Designing a minibinder for a Pedobacter DUF4252 protein

The site on this DUF4252 domain-containing protein from Pedobacter is rich in phenylalanine, methionine and leucine, with lysines and glutamates nearby. A binder must cover the oily surface without stranding charged groups away from water or a partner. All structures and binding outcomes here are computational predictions, not assay results.

Target sequence: MMKKLFLTLSLLLLINVAFSQTYRENINTSFKVYCDLMREGQLEKAFDYVHPDLFTIVPKADMLKMFNTLFNSGEFTFKFLDFSIKKFNEPLIVEGKHYVVFKYNSNIAMKFNQMDSTKYDLMKVGLANKFGSENVTLDKASGFFKINAEKKSIAISTNGATDWKFVNIEPEQRIIMEKLLPKAVRDEVF

Starting binder, 64 residues with three helices: MKSKFSKRAKVIIIIIAVLLSGGNEEDAYEFIRRFDDDGDDFDDDDDEYLKYLLRVAPAMLLIF

Here is the predicted structure of the unmutated complex.
Amino acid sequence: MMKKLFLTLSLLLLINVAFSQTYRENINTSFKVYCDLMREGQLEKAFDYVHPDLFTIVPKADMLKMFNTLFNSGEFTFKFLDFSIKKFNEPLIVEGKHYVVFKYNSNIAMKFNQMDSTKYDLMKVGLANKFGSENVTLDKASGFFKINAEKKSIAISTNGATDWKFVNIEPEQRIIMEKLLPKAVRDEVF
Amino acid sequence: MKSKFSKRAKVIIIIIAVLLSGGNEEDAYEFIRRFDDDGDDFDDDDDEYLKYLLRVAPAMLLIF
Repeated sequence: MMKKLFLTLSLLLLINVAFSQTYRENINTSFKVYCDLMREGQLEKAFDYVHPDLFTIVPKADMLKMFNTLFNSGEFTFKFLDFSIKKFNEPLIVEGKHYVVFKYNSNIAMKFNQMDSTKYDLMKVGLANKFGSENVTLDKASGFFKINAEKKSIAISTNGATDWKFVNIEPEQRIIMEKLLPKAVRDEVF
Repeated sequence: MKSKFSKRAKVIIIIIAVLLSGGNEEDAYEFIRRFDDDGDDFDDDDDEYLKYLLRVAPAMLLIF
């Protein structure tokens, strides 16, 4: 029956749309938990959301020490203001692992507690070179630099649905990126 | 031997220099040099630590 075939095909399309939204909702939820843990300074727990292969390149303990030095030293004030996912690419499946490239907005603030105002322009140039001049503002009265930049990240899962782990895409870190990501994924993002 | 910065402040300046330079050694040294007005706040131990951080700190950008 032609009418029954169209209804069946329509139902299959609706099911596929629902599955697509489900894994993207799970990525959003995991990324929000990850960013909330980073914002709260819960670095050990936040690192459970990081693609674990990164810690075979730089041991987790060394990574924690560097982040604790930045976030918890009192010499440097750092605030995660907001993170929001803007766009998902379609998944790539390589050797059973699911890779989802996505773009997100990063909104952060930082202040160098020992920096006097004569160094502000130097620091702003350095930040602008890294993040783009349109993305960096300085509040001279408070000494806070605000950075609002779009970034790319990769969500990685062994099942394509849950247990999403994250690693940012950094083109200047070619050697690290080659160790973490298969060629098919690198070809999509580079 | 005099230093305007605490040891912890120097470590933070070095980490930031590496992150902003993306691990480029020449750019990191140039940034540190401009922070060190008279060129005597950073010594051989700081230089060794910079070389270590040039290898490992860029990975922080993948988390952050």

Each mutant is made from, and compared with, the reference: the best design so far, initially the starting binder.

The first mutant is G22A/A57E/L62E. The binder's G22 backbone hydrogen-bonds to target Q173, and A57 grazes target M66. In helix 3, L62 lies against target L54, V167 and M177 and pairs backbones with N168. These mutations make predicted binding far worse. No reliable pose emerges, though burying glutamate among nonpolar groups is a likely cost.

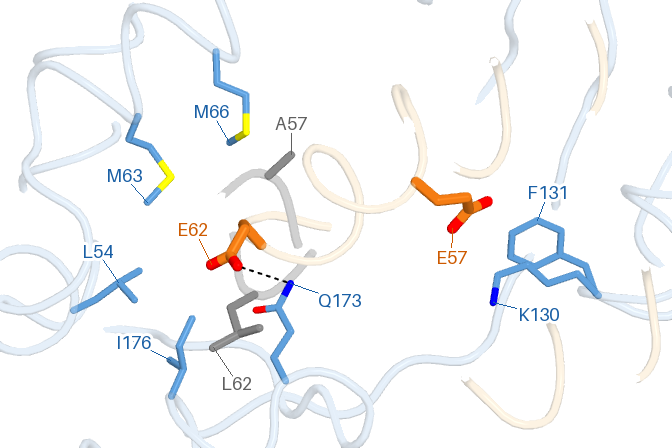
Binder L62E and A57E near target L54, M66 and Q173, with old side chains gray, new ones orange and target residues blue. These views use one predicted model apiece and draw its polar contacts as dashes; the text counts only contacts that most of the models share.

In S6A/R8M/F64N, binder S6 starts out hydrogen-bonded to target E75, R8 touches target S73 and E75, and the terminal F64 meets target F78 and F80. With these mutations in place, the binder is expected to bind worse. The pose shifts: A6 loses the bond, M8 moves to target K65 and T69, and N64 hydrogen-bonds to target Y34 and Y104. Those polar contacts may not repay the lost aromatic packing.

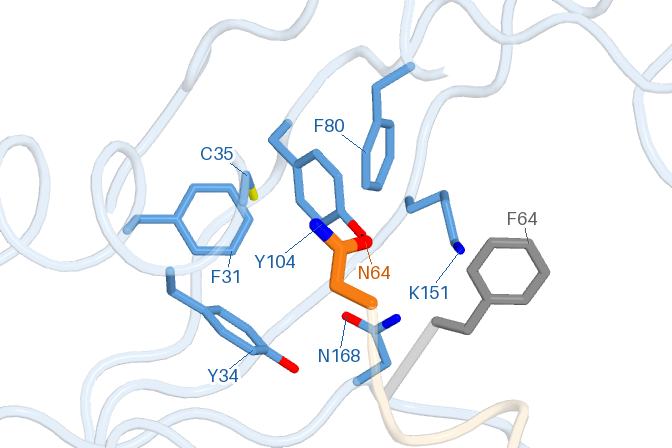
Binder F64N with target Y34, F80, Y104, K151 and N168.

I15P/F31P/L53F alters every helix, at residues that touch target T69 and L70 (I15), M123 (F31) and M66 (L53). In this mutant, the modelled hold on the target is far weaker. The binder cannot be placed with confidence. Proline lacks the amide hydrogen a helix needs, so damage to the fold is plausible.

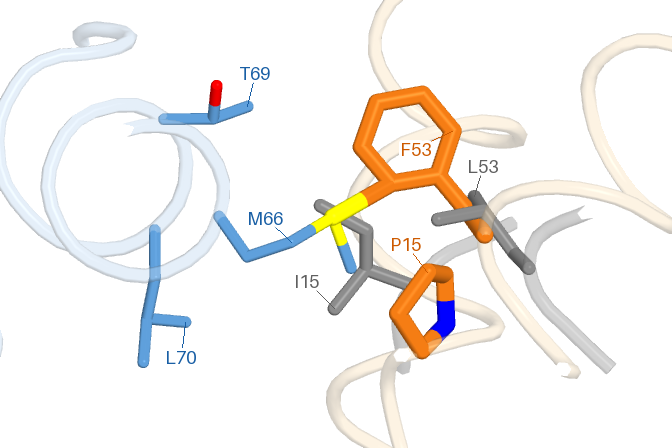
Binder I15P and L53F with target M66, T69 and L70.

I12Q/L20H/L61Y replaces aliphatic side chains. Binder I12 rests on target T69, E75 and F76, L20 on target G126, L127 and K130, and L61 on target K130 and E170. Predicted binding goes down sharply. There is no trustworthy pose to inspect, but polar groups probably suit helix 1's oily face poorly.

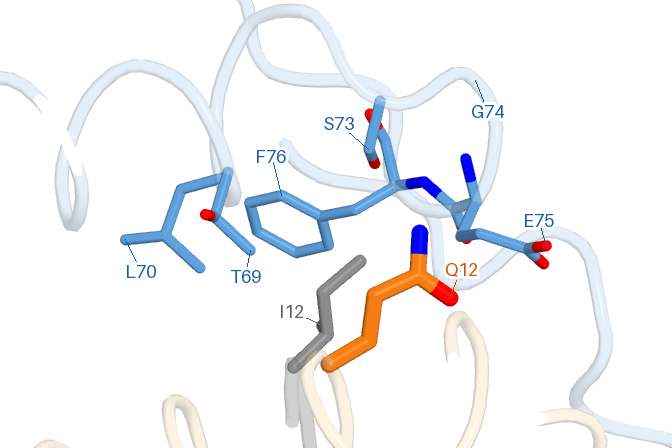
Binder I12Q, laid onto the reference pose, with target T69, L70, E75 and F76.

R34L/F35I/L62F revisits binder L62, beside target L54 and M177, and changes helix 2, where R34 contacts target K119 and L122, and F35 also reaches target M115 and M123. Should these mutations be adopted, the target is predicted to be held about equally tightly, so the reference stays. F62 reaches target I176 and L180, L34 touches target L122 and M123, and I35 moves to target F76 and F112. Losses, including binder S6's hydrogen bond, may offset the gains.

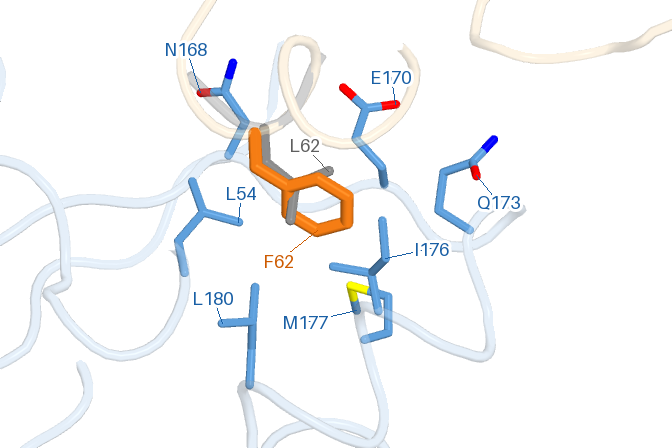
Binder L62F with target L54, I176, M177 and L180.

I16V/V56F/L62V shrinks that same leucine. Binder I16 initially touches target L70, F76, F112 and M123, and V56 touches target V58 and M66. The mutations make computed binding much worse. V16 loses target L70 and F76, and V62 loses target Q173, while F56 adds target P59. Valine may be too short at either position, although neither is tested alone.

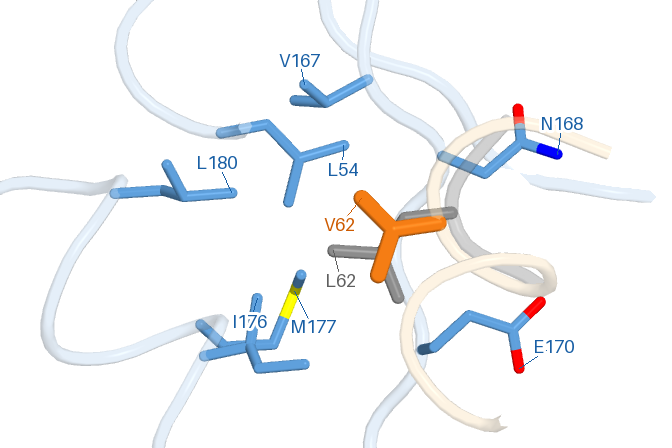
Binder L62V with target L54, V167, E170 and M177.

A9E/F35I/F64M changes binder A9, beside target Q114, and the phenylalanines lying against target L122 and F80. With these in place, the binder is expected to bind far worse. E9 sits near target E75, suggesting charge repulsion, and I35 has no lasting contact. M64 touches target F67, F78 and F80 but loses F64's backbone hydrogen bonds to target K151 and N168.

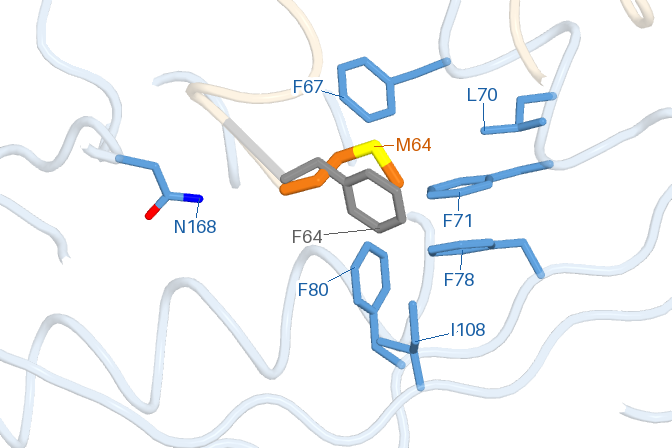
Binder F64M with target F67, F78, F80 and N168.

I16H/M60W/L61H again changes binder I16, near target L70, and L61, near target K130, along with M60, which nestles among target M63, M66, F67 and L70. Here the modelled hold is far weaker. H16 disengages, W60 reaches target F71 and F78, and H61 gains a backbone bond to target N168 but leaves K130. Lost nonpolar packing at binder position 16 may contribute.

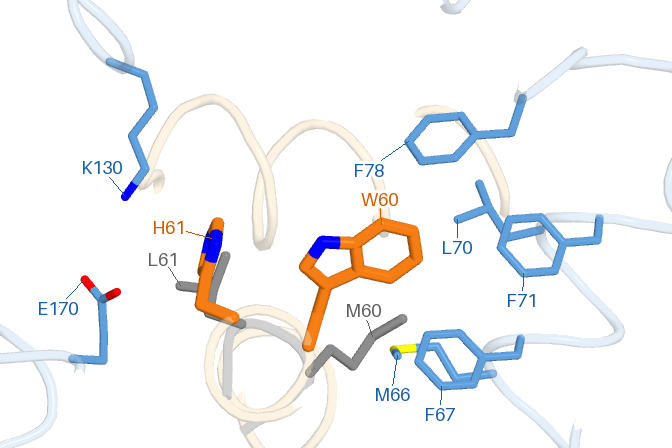
Binder M60W and L61H with target F67, L70, F71, F78 and E170.

In L19A/Y52M/I63M, the original L19 skims target L70 and K130, Y52 hydrogen-bonds to target D62, and I63 fills a hydrophobic pocket that includes target F47, V50 and F55. Predicted binding goes down. A19 makes no stable contact, M52 trades the hydrogen bond for contact with target M66, and binder M63 loses target V50 and F55. Branched isoleucine may fit this pocket better than flexible methionine.

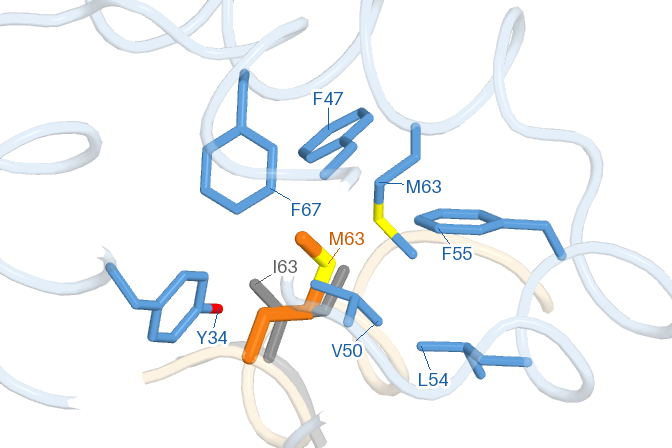
Binder I63M with target F47, V50, L54, F55 and F67.

R34W/D37Y/L61H changes binder R34 and D37, which hold target K119 by a backbone hydrogen bond and a salt bridge respectively, and L61, beside target K130 and E170. Should these be adopted, the target is expected to be held far more weakly. W34 keeps its backbone bond and H61 again bonds to target N168, but Y37 loses contact. The missing salt bridge is one suspect, and the recurring histidine another.

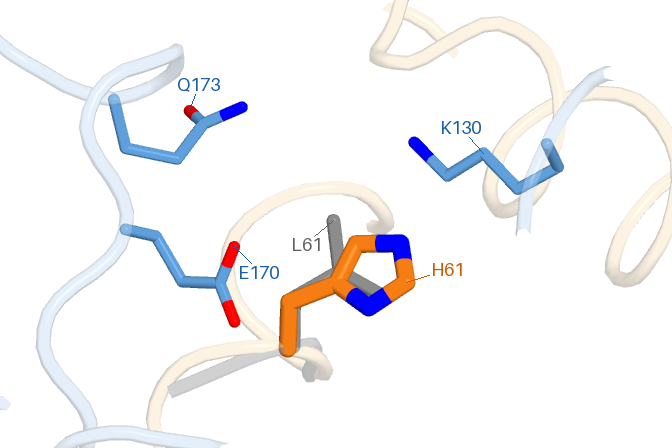
Binder L61H with target K130, E170 and Q173.

F5Y/A9L/L62F combines changes at binder F5 and A9, both near target Q114, with enlargement of the leucine beside target L54 and M177. The mutations make predicted binding better, and this mutant becomes the reference. Y5 only brushes target K119, L9 adds target E75, and F62 again extends to target I176 and L180. Fuller packing is a plausible reason, but L62F also appeared in a neutral mutant and cannot take sole credit.

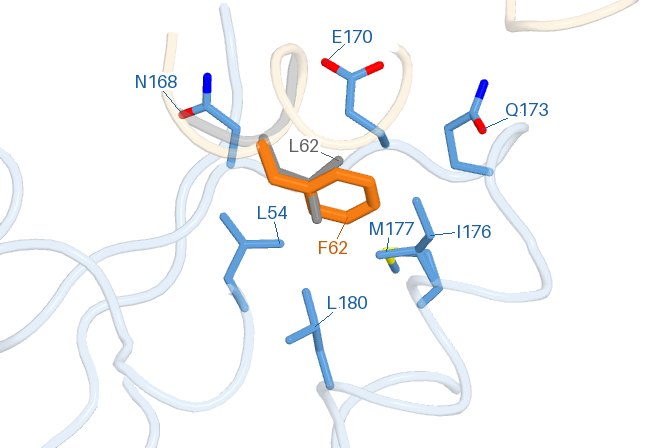
Binder L62F with target L54, Q173, I176, M177 and L180.

F35I/A57V/F64M starts from this reference, where binder F35 covers target M115, K119, L122 and M123, A57 grazes target M66, and F64 now meets target M38, F80 and F83. With these mutations, the binder is predicted to bind worse. I35 retains only target L122, V57 remains peripheral, and M64 shifts to target F67 and F78. Methionine may be a poor substitute for a ring in these aromatic surroundings.

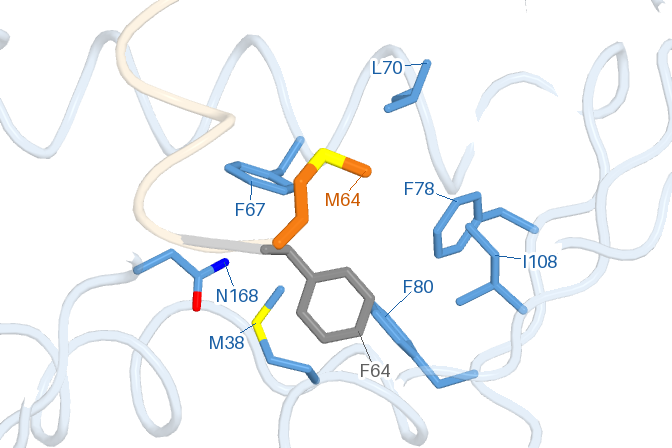
Binder F64M with target M38, F67, F78 and F80.

F35I/Y52F/F64M replaces the same phenylalanines and removes the hydroxyl of binder Y52, now only lightly touching target D62. The modelled hold is weaker. I35 touches target M115 and L122, F52 has no persistent partner, and M64 again meets target F67 and F78. The repetition points toward the shared mutations without separating them.

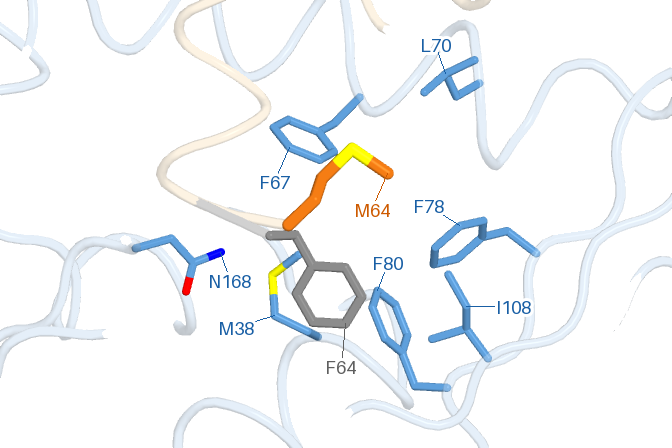
Binder F64M with target M38, F67, L70, F78 and F80.

G22N/Y29R/F35I changes binder G22, the loop residue whose backbone bonds to target Q173, Y29, which lacks regular target contact, and F35, on the patch around target L122. Predicted binding goes up, and this becomes the reference. N22 keeps the backbone bond and adds hydrogen bonds to target K130 and E172. R29 stays off the interface, while I35 touches target L122 and takes over binder R34's backbone bond to target K119. Asparagine's polar contacts may explain the gain. Since F35I is tolerated here, F64M looks the likelier cause of the preceding two losses.

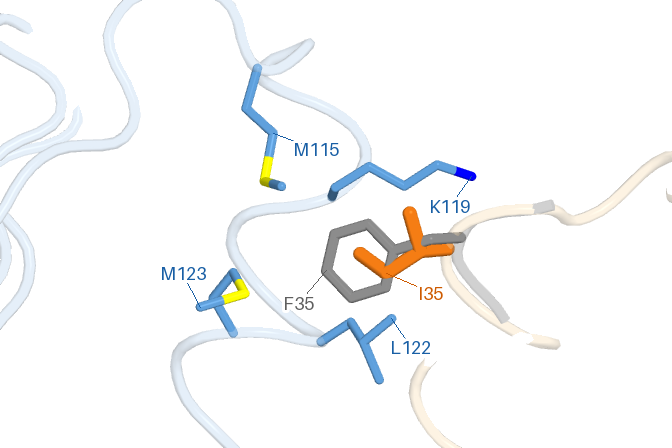
Binder F35I with target M115, K119, L122 and M123.

Y5D/L19W/A57K changes binder residues that only graze target K119, K130 and M66, respectively. Should these mutations be adopted, the target is predicted to be held much more weakly. W19 gains packing against target M110, L127, K130 and F131, and K57 brushes target Q173. However, D5 approaches target E75, which loses its hydrogen bond to binder S6. Repulsion may outweigh the added packing.

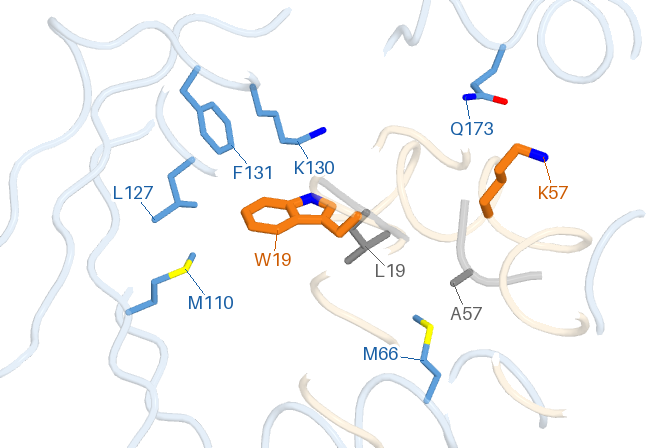
Binder L19W and A57K with target M66, M110, L127, K130, F131 and Q173.

The best design overall carries F5Y/A9L/L62F and G22N/Y29R/F35I. It is predicted to bind better than the starting binder, and its interface is modelled with confidence.

Final sequence: MKSKYSKRLKVIIIIIAVLLSNGNEEDAREFIRRIDDDGDDFDDDDDEYLKYLLRVAPAMLFIF

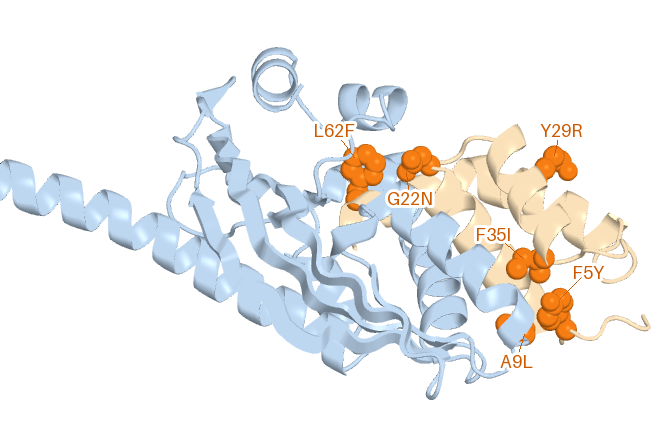
The final complex, with the target pale blue, the binder pale orange and side chains that differ from the start as orange spheres.

Because the mutations come in groups, preferences at single positions remain inferences. The predictions favor a hydrophobic anchor at the binder's C-terminal end: methionine at 60, leucine at 61, phenylalanine or leucine at 62, isoleucine at 63 and phenylalanine at 64, with backbone hydrogen bonds to target Y34, K151 and N168. They also favor an aliphatic face on helix 1, at positions 9, 12, 15, 16 and 20. Position 35 can accept phenylalanine or isoleucine, depending on the accompanying changes.

Around that core, the predictions favor polar partners for the target's charges: binder S6 for target E75, N22 for target K130 and E172, and D37 for target K119. They disfavor acidic residues at binder positions 5 and 9 near target E75, prolines within helices, and polar or undersized replacements for the core hydrophobic side chains.